Interviewer: What is the target?

Designer: A winged helix-turn-helix transcriptional regulator from Phycisphaerae, possibly just one domain of it. The site is mostly helical, bordered by a loop and strands.

Interviewer: Here is the target sequence: MAAKAIASAQALDSMCLIFKLLSDATRLEIVLRLTEKEHTVTALCKELKLPQPTVSHHLGLLRMNHLIVNKRAGKQVIYSLASHAKISKKGLRLSVPPFTIAIEQD

And the starting antibody Fv, numbered sequentially along each chain: VH: QVQLVQSGAEVKKPGASVKVSCKASGYTFTDLAIHWVRQAPGQRLEWMGWIIIEDDIIKYSQKFQGRVTITRDTSASTAYMELSSLRSEDTAVYYCAGQNVDSDSNTGLAYWGQGTLVTVSS VL: DIQMTQSPSTLSASVGDRVTITCRASQSIDSYLAWYQQKPGKAPKLLIYDATSLQSGVPSRFSGSGSGTEFTLTISSLQPDDFATYYCQQYDDLPLTFGQGTKVEIK

Predicted starting complex, target first:
């Protein structure tokens, strides 16, 4: 199992990218809040107590790498988890075949 | 006001490598993702890959995986694309293009370098 | 890969004409579509992003419409500066892909 997963360079690159994206505390907190509900940029700035340029960069990074999606609702842009990110009762599961990354609360 | 200035045209033989530079000015380089896009004569534009500058996050088109290397030097506000094992079909104009990394990341490629002609001939 | 198909490939028009170019995606790309103008020997110039949003500095005679799989670029009254090749480009999924182009010519 481990040898076969390592033989797929593309799968390893995808795993490394996800870990790099989630290694930042702010990005991790954004993703975890999005497991609870969708958010606007303004709402995230208030909850995180961070300036909008900082939050906006993290959102751009997460969206460009397909961890989150946006949709337009009038003048607002609303962010939510991408469809391949599954919410469980314990937290978040990301499918990166043949791997799954899970972030779960006890 | 944002400018991307690329290195000059190159003539290469099959099997060689080429490294194209893309220097940004009039903008905060670390706020960008730099894309590399090529255009063979009379053909459509073809995406090769990107680098998100601040985070050093790189993606390659599967077509070029193994032959392309994208890097950056933040102190010089410069991104680089190196294409190895050149073939005659790699003759094209190579562009760097910039995109803001922010909550409006759906804005497309707003900033373009002038292009670098790479000619591969025996 | 998401294939982008433009029509027509070449279009002849006169100054003042209303010009319409269509772009179809092989699967839904929601509104993640951009339009570019390219003149010979020059880099592409972004005109429209998010299918309908006009890039800063682009004349208001340019407009975009559509969502899902079918998109349209419209030039309401063609000007001499508008004779160029136009490309659509999707950015919903990697690799980013472009249409084959539509050349707008004088006549």
């Amino acid at each position: 199992m481990a040898a076969k997963a390592i033989a797929s360079a593309q799968a390893l690159d995808s795993m490394c990218l996800i870990f790099k994206l989630l290694s930042d505390a702010t990005r991790l907190e954004i993703v975890l809040r999005l497991t609870e509900k969708e958010h606007t940029v303004t709402a995230l700035c208030k909850e995180l107590k961070l300036p909008q340029p900082t939050v906006s960069h993290h959102l751009g990074l997460l969206r460009m790498n397909h961890l989150i999606v946006n949709k337009r609702a009038g003048k607002q842009v609303i962010y939510s988890l991408a469809s391949h990110a599954k919410i469980s009762k314990k937290g978040l599961r990301l499918s990166v075949p043949p791997f799954t990354i899970a972030i779960e609360q006890d | 006001q944002v400018q991307l200035v690329q290195s000059g045209a190159e003539v290469k033989k099959p099997g060689a490598s080429v490294k194209v530079s893309c220097k940004a000015s009039g903008y905060t380089f670390t706020d960008l993702a730099i894309h590399w896009v090529r255009q063979a004569p009379g053909q459509r534009l073809e995406w090769m890959g990107w680098i998100i500058i601040e985070d050093d996050i790189i993606k390659y088109s599967q077509k070029f995986q193994g032959r392309v290397t994208i890097t950056r030097d933040t102190s010089a506000s410069t991104a680089y694309m190196e294409l190895s094992s050149l073939r005659s079909e790699d003759t094209a104009v190579y562009y760097c293009a910039g995109q803001n990394v922010d909550s409006d990341s759906n804005t497309g490629l707003a900033y373009w370098g002038q292009g670098t002609l790479v000619t591969v001939s025996s | 890969d998401i294939q982008m198909t433009q029509s027509p490939s070449t279009l002849s028009a006169s100054v003042g004409d209303r010009v319409t170019i269509t772009c179809r995606a092989s699967q839904s790309i929601d509104s993640y579509l951009a339009w570019y103008q390219q003149k010979p020997g020059k880099a592409p110039k972004l005109l429209i992003y998010d299918a309908t949003s006009l890039q800063s500095g682009v004349p208001s005679r340019f407009s975009g419409s559509g969502s899902g799989t079918e998109f349209t670029l419209t030039i309401s009254s063609l000007q001499p500066d508008d004779f160029a090749t136009y490309y659509c480009q999707q950015y919903d999924d990697l690799p980013l892909t472009f249409g084959q182009g539509t050349k707008v010519e004088i006549k």

How do they meet?

Designer: Heavy CDR-H2 and CDR-H3 cover the target's Ser56 to Met64, while light Tyr32 reaches Arg63 and Asn70. I label antibody residues heavy or light; unlabelled ones are the target's. All structures here, and all verdicts on whether binding rises, falls or holds, are computed rather than measured.

Interviewer: The opening round is light p.Leu94Asp, in CDR-L3, where the leucine grazes His66. Hypothetically, would it make binding worse or better?

Designer: Better, by prediction, so it becomes the baseline. The aspartate finds no lasting partner, though heavy Trp50 now meets Asn65 and heavy Gln62 meets Gln10. A polar group may suit this edge better than leucine.

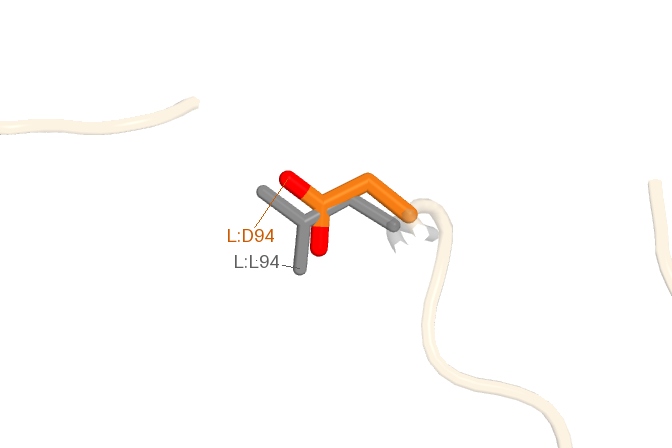
Light p.Leu94Asp, with no target residue near enough to draw; close-ups show old side chains gray, new ones orange and target residues blue. Each close-up shows one of several predicted models, with close polar atoms joined by dashes; only those that persist from model to model count as bonds in the text.

Interviewer: Heavy Val101, in CDR-H3, rests against His57, Gly60 and Leu61. Does p.Val101His bind more tightly or more loosely than the baseline?

Designer: Much more loosely, in the prediction. Histidine touches His57, Gly60 and Met64, but heavy Ser103 loses backbone hydrogen bonds to Ser56. Valine probably fits the shallow space over Gly60, where a larger ring displaces the loop.

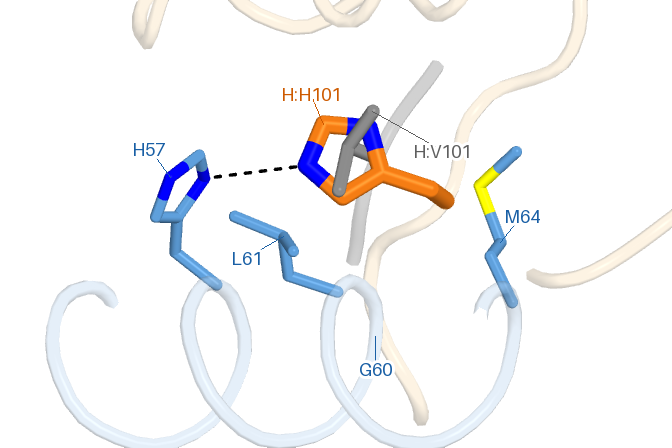
Heavy p.Val101His with target His57, Gly60, Leu61 and Met64.

Interviewer: Heavy Ser105, in the same loop, brushes Arg63. Does p.Ser105Pro confer improved recognition?

Designer: No, predicted recognition worsens. Proline lies against Ser56, Leu59 and Tyr79, and new hydrogen bonds form elsewhere, yet heavy Ser103 again loses its backbone bonds to Ser56. The rigid ring seems to reshape the loop at their expense.

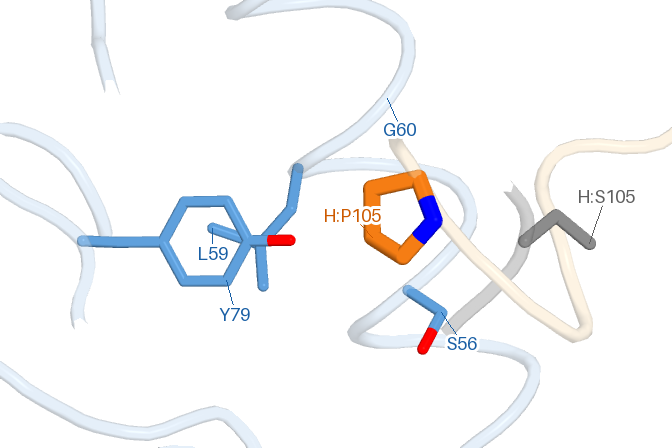
Heavy p.Ser105Pro with target Ser56, Leu59, Gly60 and Tyr79.

Interviewer: Heavy Ser103 itself hydrogen-bonds to Ser56 and Tyr79 and contacts Leu59. Evaluate the effect of p.Ser103Gly on affinity.

Designer: No discernible effect is predicted, so serine stays. Glycine keeps the backbone bonds and adds one to Asn70, while heavy Asp102 and heavy Asp104 bond to Ser56 and Tyr79, respectively. The backbone apparently matters more here than the hydroxyl.

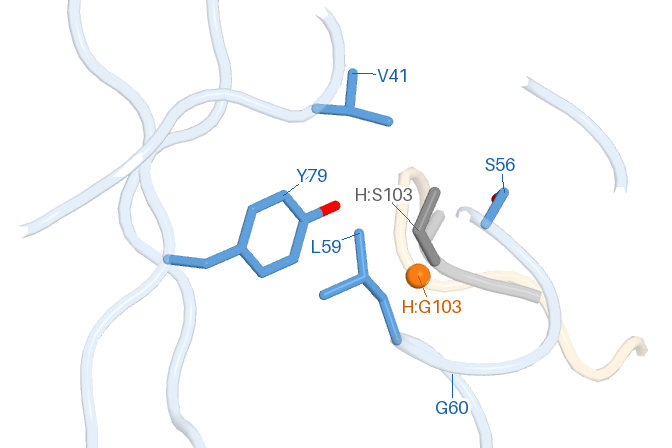
Heavy p.Ser103Gly with target Val41, Ser56, Leu59, Gly60 and Tyr79.

Interviewer: Next is heavy p.Asp55Glu + p.Asp104Ala + p.Leu109Ala. Heavy Asp55, in CDR-H2, forms a salt bridge with Arg27, bonds to His57 and touches Leu61. In CDR-H3, heavy Asp104 skims Arg63 and Tyr79, and heavy Leu109 has no regular contact. Does this variant bind more tightly?

Designer: Yes, it is expected to, and all three edits join the baseline. Glutamate keeps the aspartate's interactions and also leans on His57, perhaps through its extra reach. Neither alanine holds the target, while light Asp94 now touches His66. No single edit can take the credit.

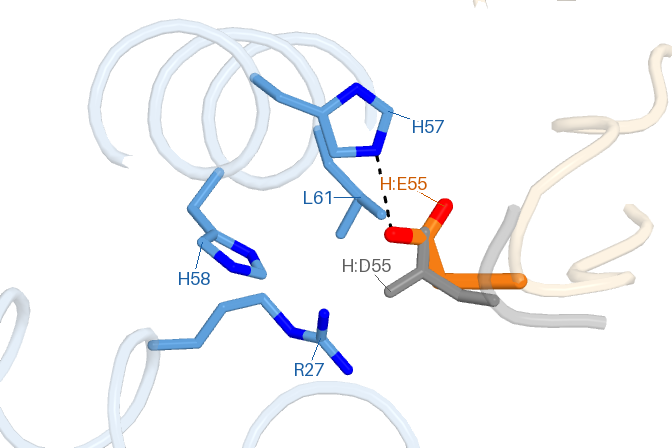
Heavy p.Asp55Glu with target Arg27, His57, His58 and Leu61.

Interviewer: Heavy Asp102, in CDR-H3, lightly touches Ser56, His57 and Gly60. Would p.Asp102Leu hypothetically make binding worse or better?

Designer: Far worse, as modelled. Leucine only skims Pro53, Ser56 and His57. Despite gains elsewhere, heavy Glu55 and heavy Val101 lose packing against His57, and heavy Ile57 leaves Leu61. A greasy side chain probably suits this polar spot poorly.

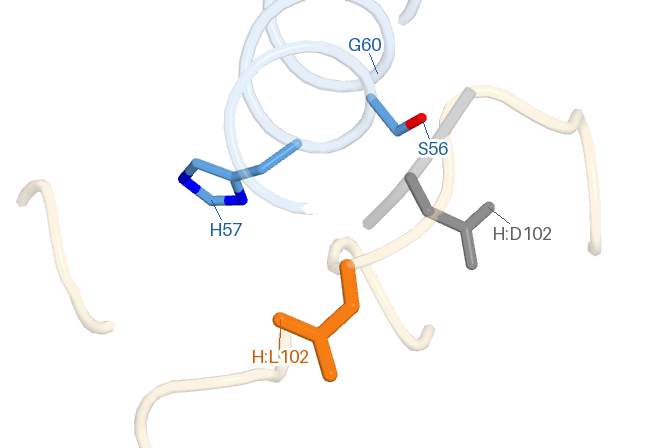
Heavy p.Asp102Leu with target Ser56, His57 and Gly60.

Interviewer: Heavy Trp50, in CDR-H2, now lies against Asn65. Is binding tighter or looser with p.Trp50Met?

Designer: Tighter, the prediction says, and it is carried forward. Methionine merely brushes Met64, but heavy Lys59 gains hydrogen bonds to Asn65 and the Met64 backbone, and heavy Ile57 reaches Leu21. Heavy Asp56 gives up its bond to Lys20. Removing the bulky ring plausibly lets the neighbours settle in.

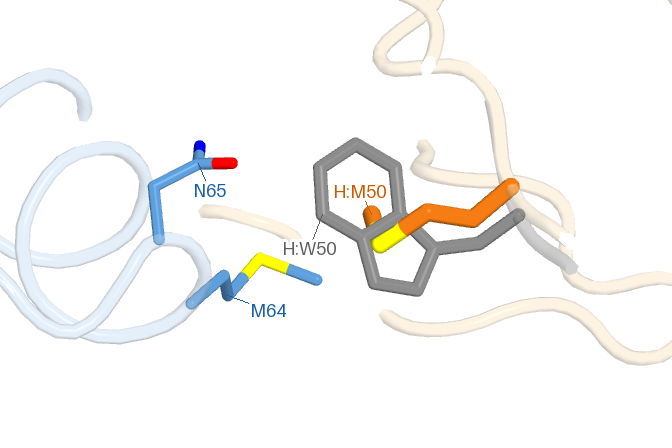
Heavy p.Trp50Met with target Met64 and Asn65.

Interviewer: Now heavy p.Glu55Pro + p.Asp102Leu + p.Ser103Asp. The glutamate contacts His57 and Leu61, the aspartate Ser56, and the serine Ser56, Leu59 and Tyr79. Does recognition improve?

Designer: No, computed recognition worsens sharply. Proline touches Leu61 and makes a backbone bond to Lys20, but lacks the His57 bond. Leucine meets His57, and heavy Asp103 falls out of contact. The leucine was harmful alone, so the other edits' shares are unclear.

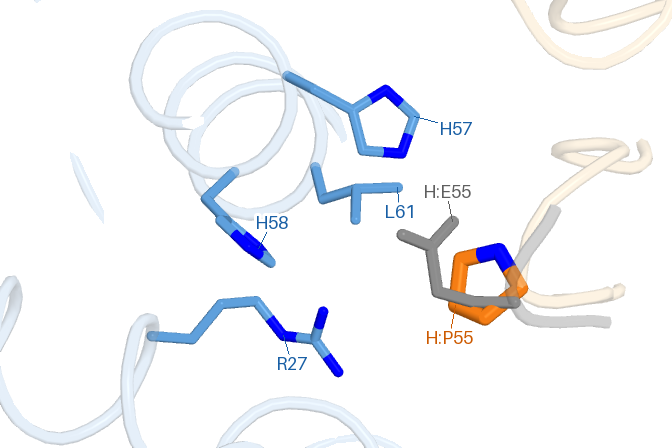
Heavy p.Glu55Pro with target Arg27, His57, His58 and Leu61.

Interviewer: Evaluate heavy p.Ile52Leu + p.Lys59Asn + p.Ser103His. In CDR-H2, the isoleucine touches Leu61, and the lysine contacts Leu17 and bonds to Met64 and Asn65. The serine still holds Ser56, Leu59 and Tyr79.

Designer: Predicted affinity decreases. Leucine touches Leu61 and Met64. Asparagine keeps Leu17 and Asn65 but misses the Met64 backbone, and histidine disengages. With glycine tolerated and both aspartate and histidine losing contact, heavy position 103 may need something small, though those two were only seen in combinations.

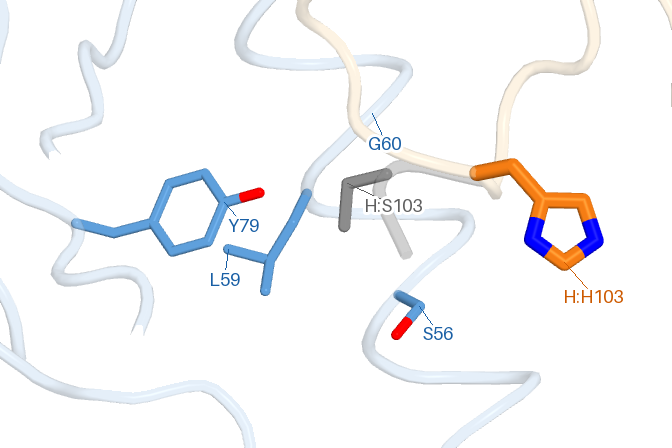
Heavy p.Ser103His with target Ser56, Leu59, Gly60 and Tyr79.

Interviewer: Heavy p.Asp102Leu returns alone on the current baseline, where the aspartate sits against Ser56. Does it bind more tightly?

Designer: No, far less tightly in the model. Leucine again just grazes Pro53, Ser56 and His57. Heavy Glu55 loses packing with His57, heavy Ile57 with Leu61, and heavy Ala33 with Met64. The repeat suggests that the aspartate helps position the loop despite its modest contact.

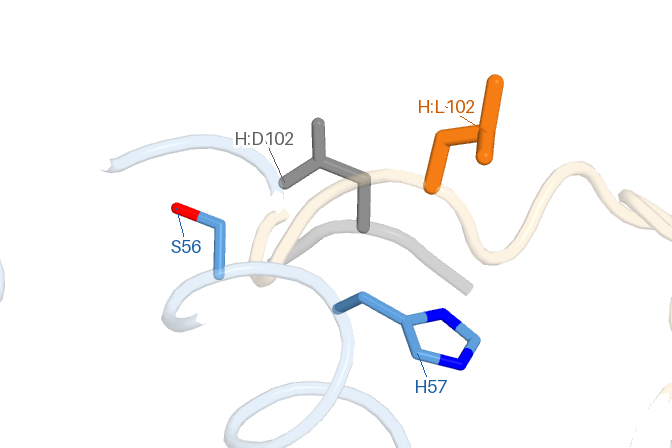
Heavy p.Asp102Leu with target Ser56 and His57.

Interviewer: Consider light p.Tyr32Phe + p.Asp92Glu + p.Leu96Tyr. The CDR-L1 tyrosine contacts Arg63 and Val69 and hydrogen-bonds to Asn70. In CDR-L3, the aspartate has a backbone bond to His66, which the leucine brushes. Hypothetically, worse or better?

Designer: Worse, by prediction. Phenylalanine keeps Arg63 but loses Val69 and, lacking a hydroxyl, the Asn70 bonds. Glutamate only skims Arg63 and His66, and the new tyrosine skims Met64. The missing hydrogen bonds are a likely cause, but the edits cannot be separated.

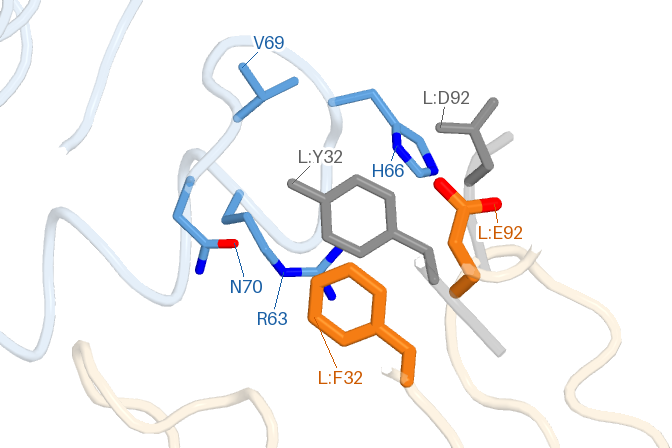
Light p.Tyr32Phe + p.Asp92Glu with target Arg63, His66, Val69 and Asn70.

Interviewer: Light Asp93, in CDR-L3, makes glancing contact with His66. Does p.Asp93Asn tighten or loosen binding?

Designer: Neither; it is expected to bind about as well, and the baseline stands. Asparagine brushes His66 just as aspartate does, so the charge appears dispensable.

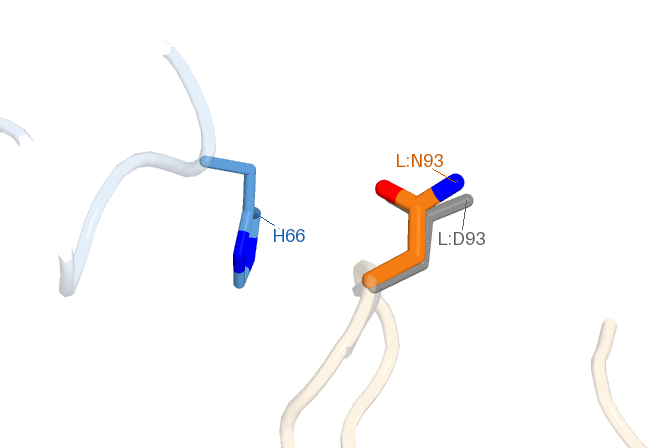
Light p.Asp93Asn with target His66.

Interviewer: Its neighbour, light Asp94, hydrogen-bonds to His66 in this baseline. Does p.Asp94Gly improve recognition?

Designer: No, predicted recognition drops steeply. Glycine loses His66, and the heavy chain shifts: heavy Glu55 gains a salt bridge with Arg27, but heavy Ile57 leaves Leu21 and Leu61. Aspartate outdoes both leucine and glycine here, so its polar side chain probably helps steady the pose.

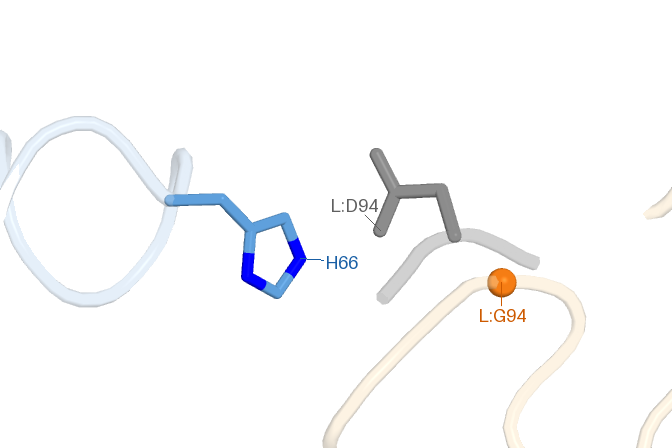
Light p.Asp94Gly with target His66.

Interviewer: Heavy Glu54, in CDR-H2, just reaches His57. Evaluate p.Glu54Ala.

Designer: Computed affinity is essentially unchanged, and glutamate stays. Alanine makes the same faint contact, suggesting that the acidic group contributes little.

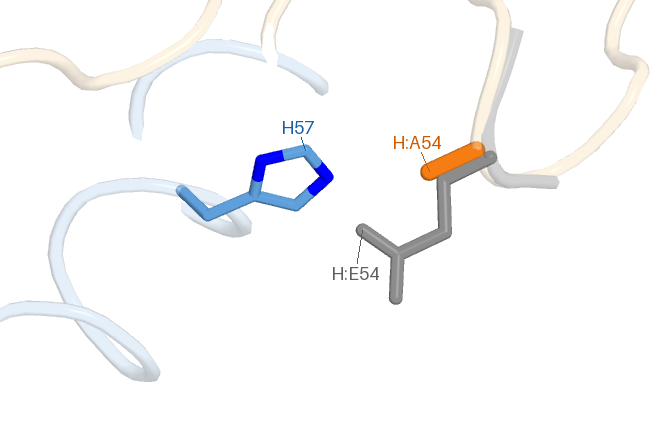
Heavy p.Glu54Ala with target His57.

Interviewer: Heavy Ile57, also in CDR-H2, nestles against Leu21 and Leu61. Does the p.Ile57Trp variant bind more tightly?

Designer: No, it is predicted to bind much less tightly. Tryptophan keeps both leucines and adds Leu17 and Lys20, but heavy Glu55 loses packing against His57. The ring may be too large for this hydrophobic patch, despite touching more of it.

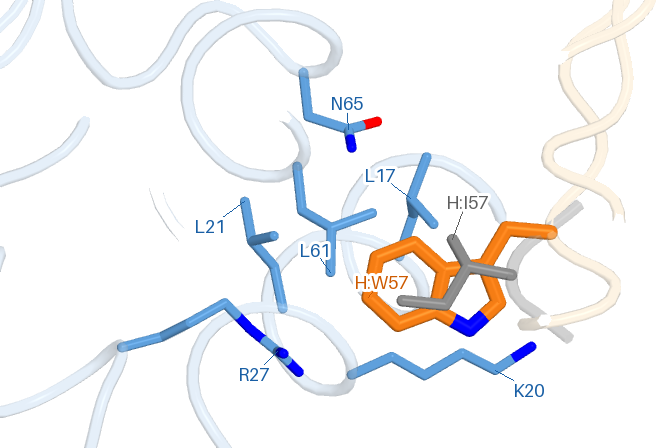
Heavy p.Ile57Trp with target Leu17, Lys20, Leu21, Arg27, Leu61 and Asn65.

Interviewer: Which design comes out best overall?

Designer: The one carrying heavy p.Trp50Met + p.Asp55Glu + p.Asp104Ala + p.Leu109Ala and light p.Leu94Asp. It is predicted to bind far better than the start, with a confidently modelled interface.

Its sequence is: VH: QVQLVQSGAEVKKPGASVKVSCKASGYTFTDLAIHWVRQAPGQRLEWMGMIIIEEDIIKYSQKFQGRVTITRDTSASTAYMELSSLRSEDTAVYYCAGQNVDSASNTGAAYWGQGTLVTVSS VL: DIQMTQSPSTLSASVGDRVTITCRASQSIDSYLAWYQQKPGKAPKLLIYDATSLQSGVPSRFSGSGSGTEFTLTISSLQPDDFATYYCQQYDDDPLTFGQGTKVEIK

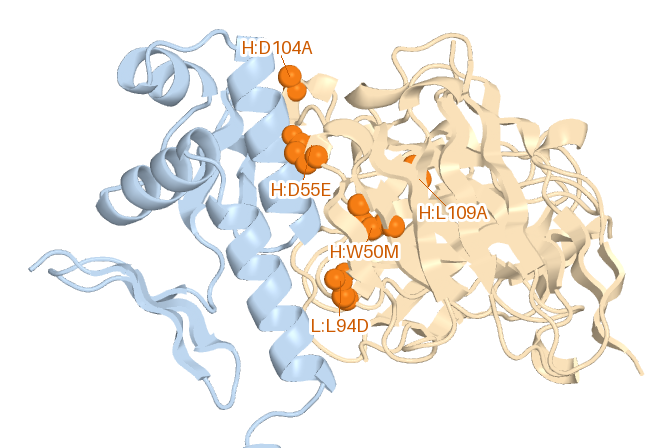
The whole final complex, with the target pale blue, the binder pale orange and side chains that differ from the start as orange spheres.

Interviewer: What does this target want from a binder?

Designer: The predictions favor compact hydrophobic side chains over Leu21, Gly60, Leu61 and Met64, supplied by heavy Ile52, heavy Ile57 and heavy Val101. Methionine is preferred to tryptophan at heavy 50, apparently letting heavy Lys59 bond to Met64 and Asn65.

Around that core they favor polar partners: heavy Glu55 at His57, heavy Asp102 at Ser56, light Asp94 at His66 and probably light Tyr32 at Asn70. Heavy 103 seems to need a small residue whose backbone can bond to Ser56. Heavy 54 and light 93 each tolerate losing their charge.

They argue against large rings at heavy 57 and 101, leucine at heavy 102, proline at heavy 105, and glycine at light 94. Extra contacts do not seem to repay disturbing the hold on Ser56 and His57.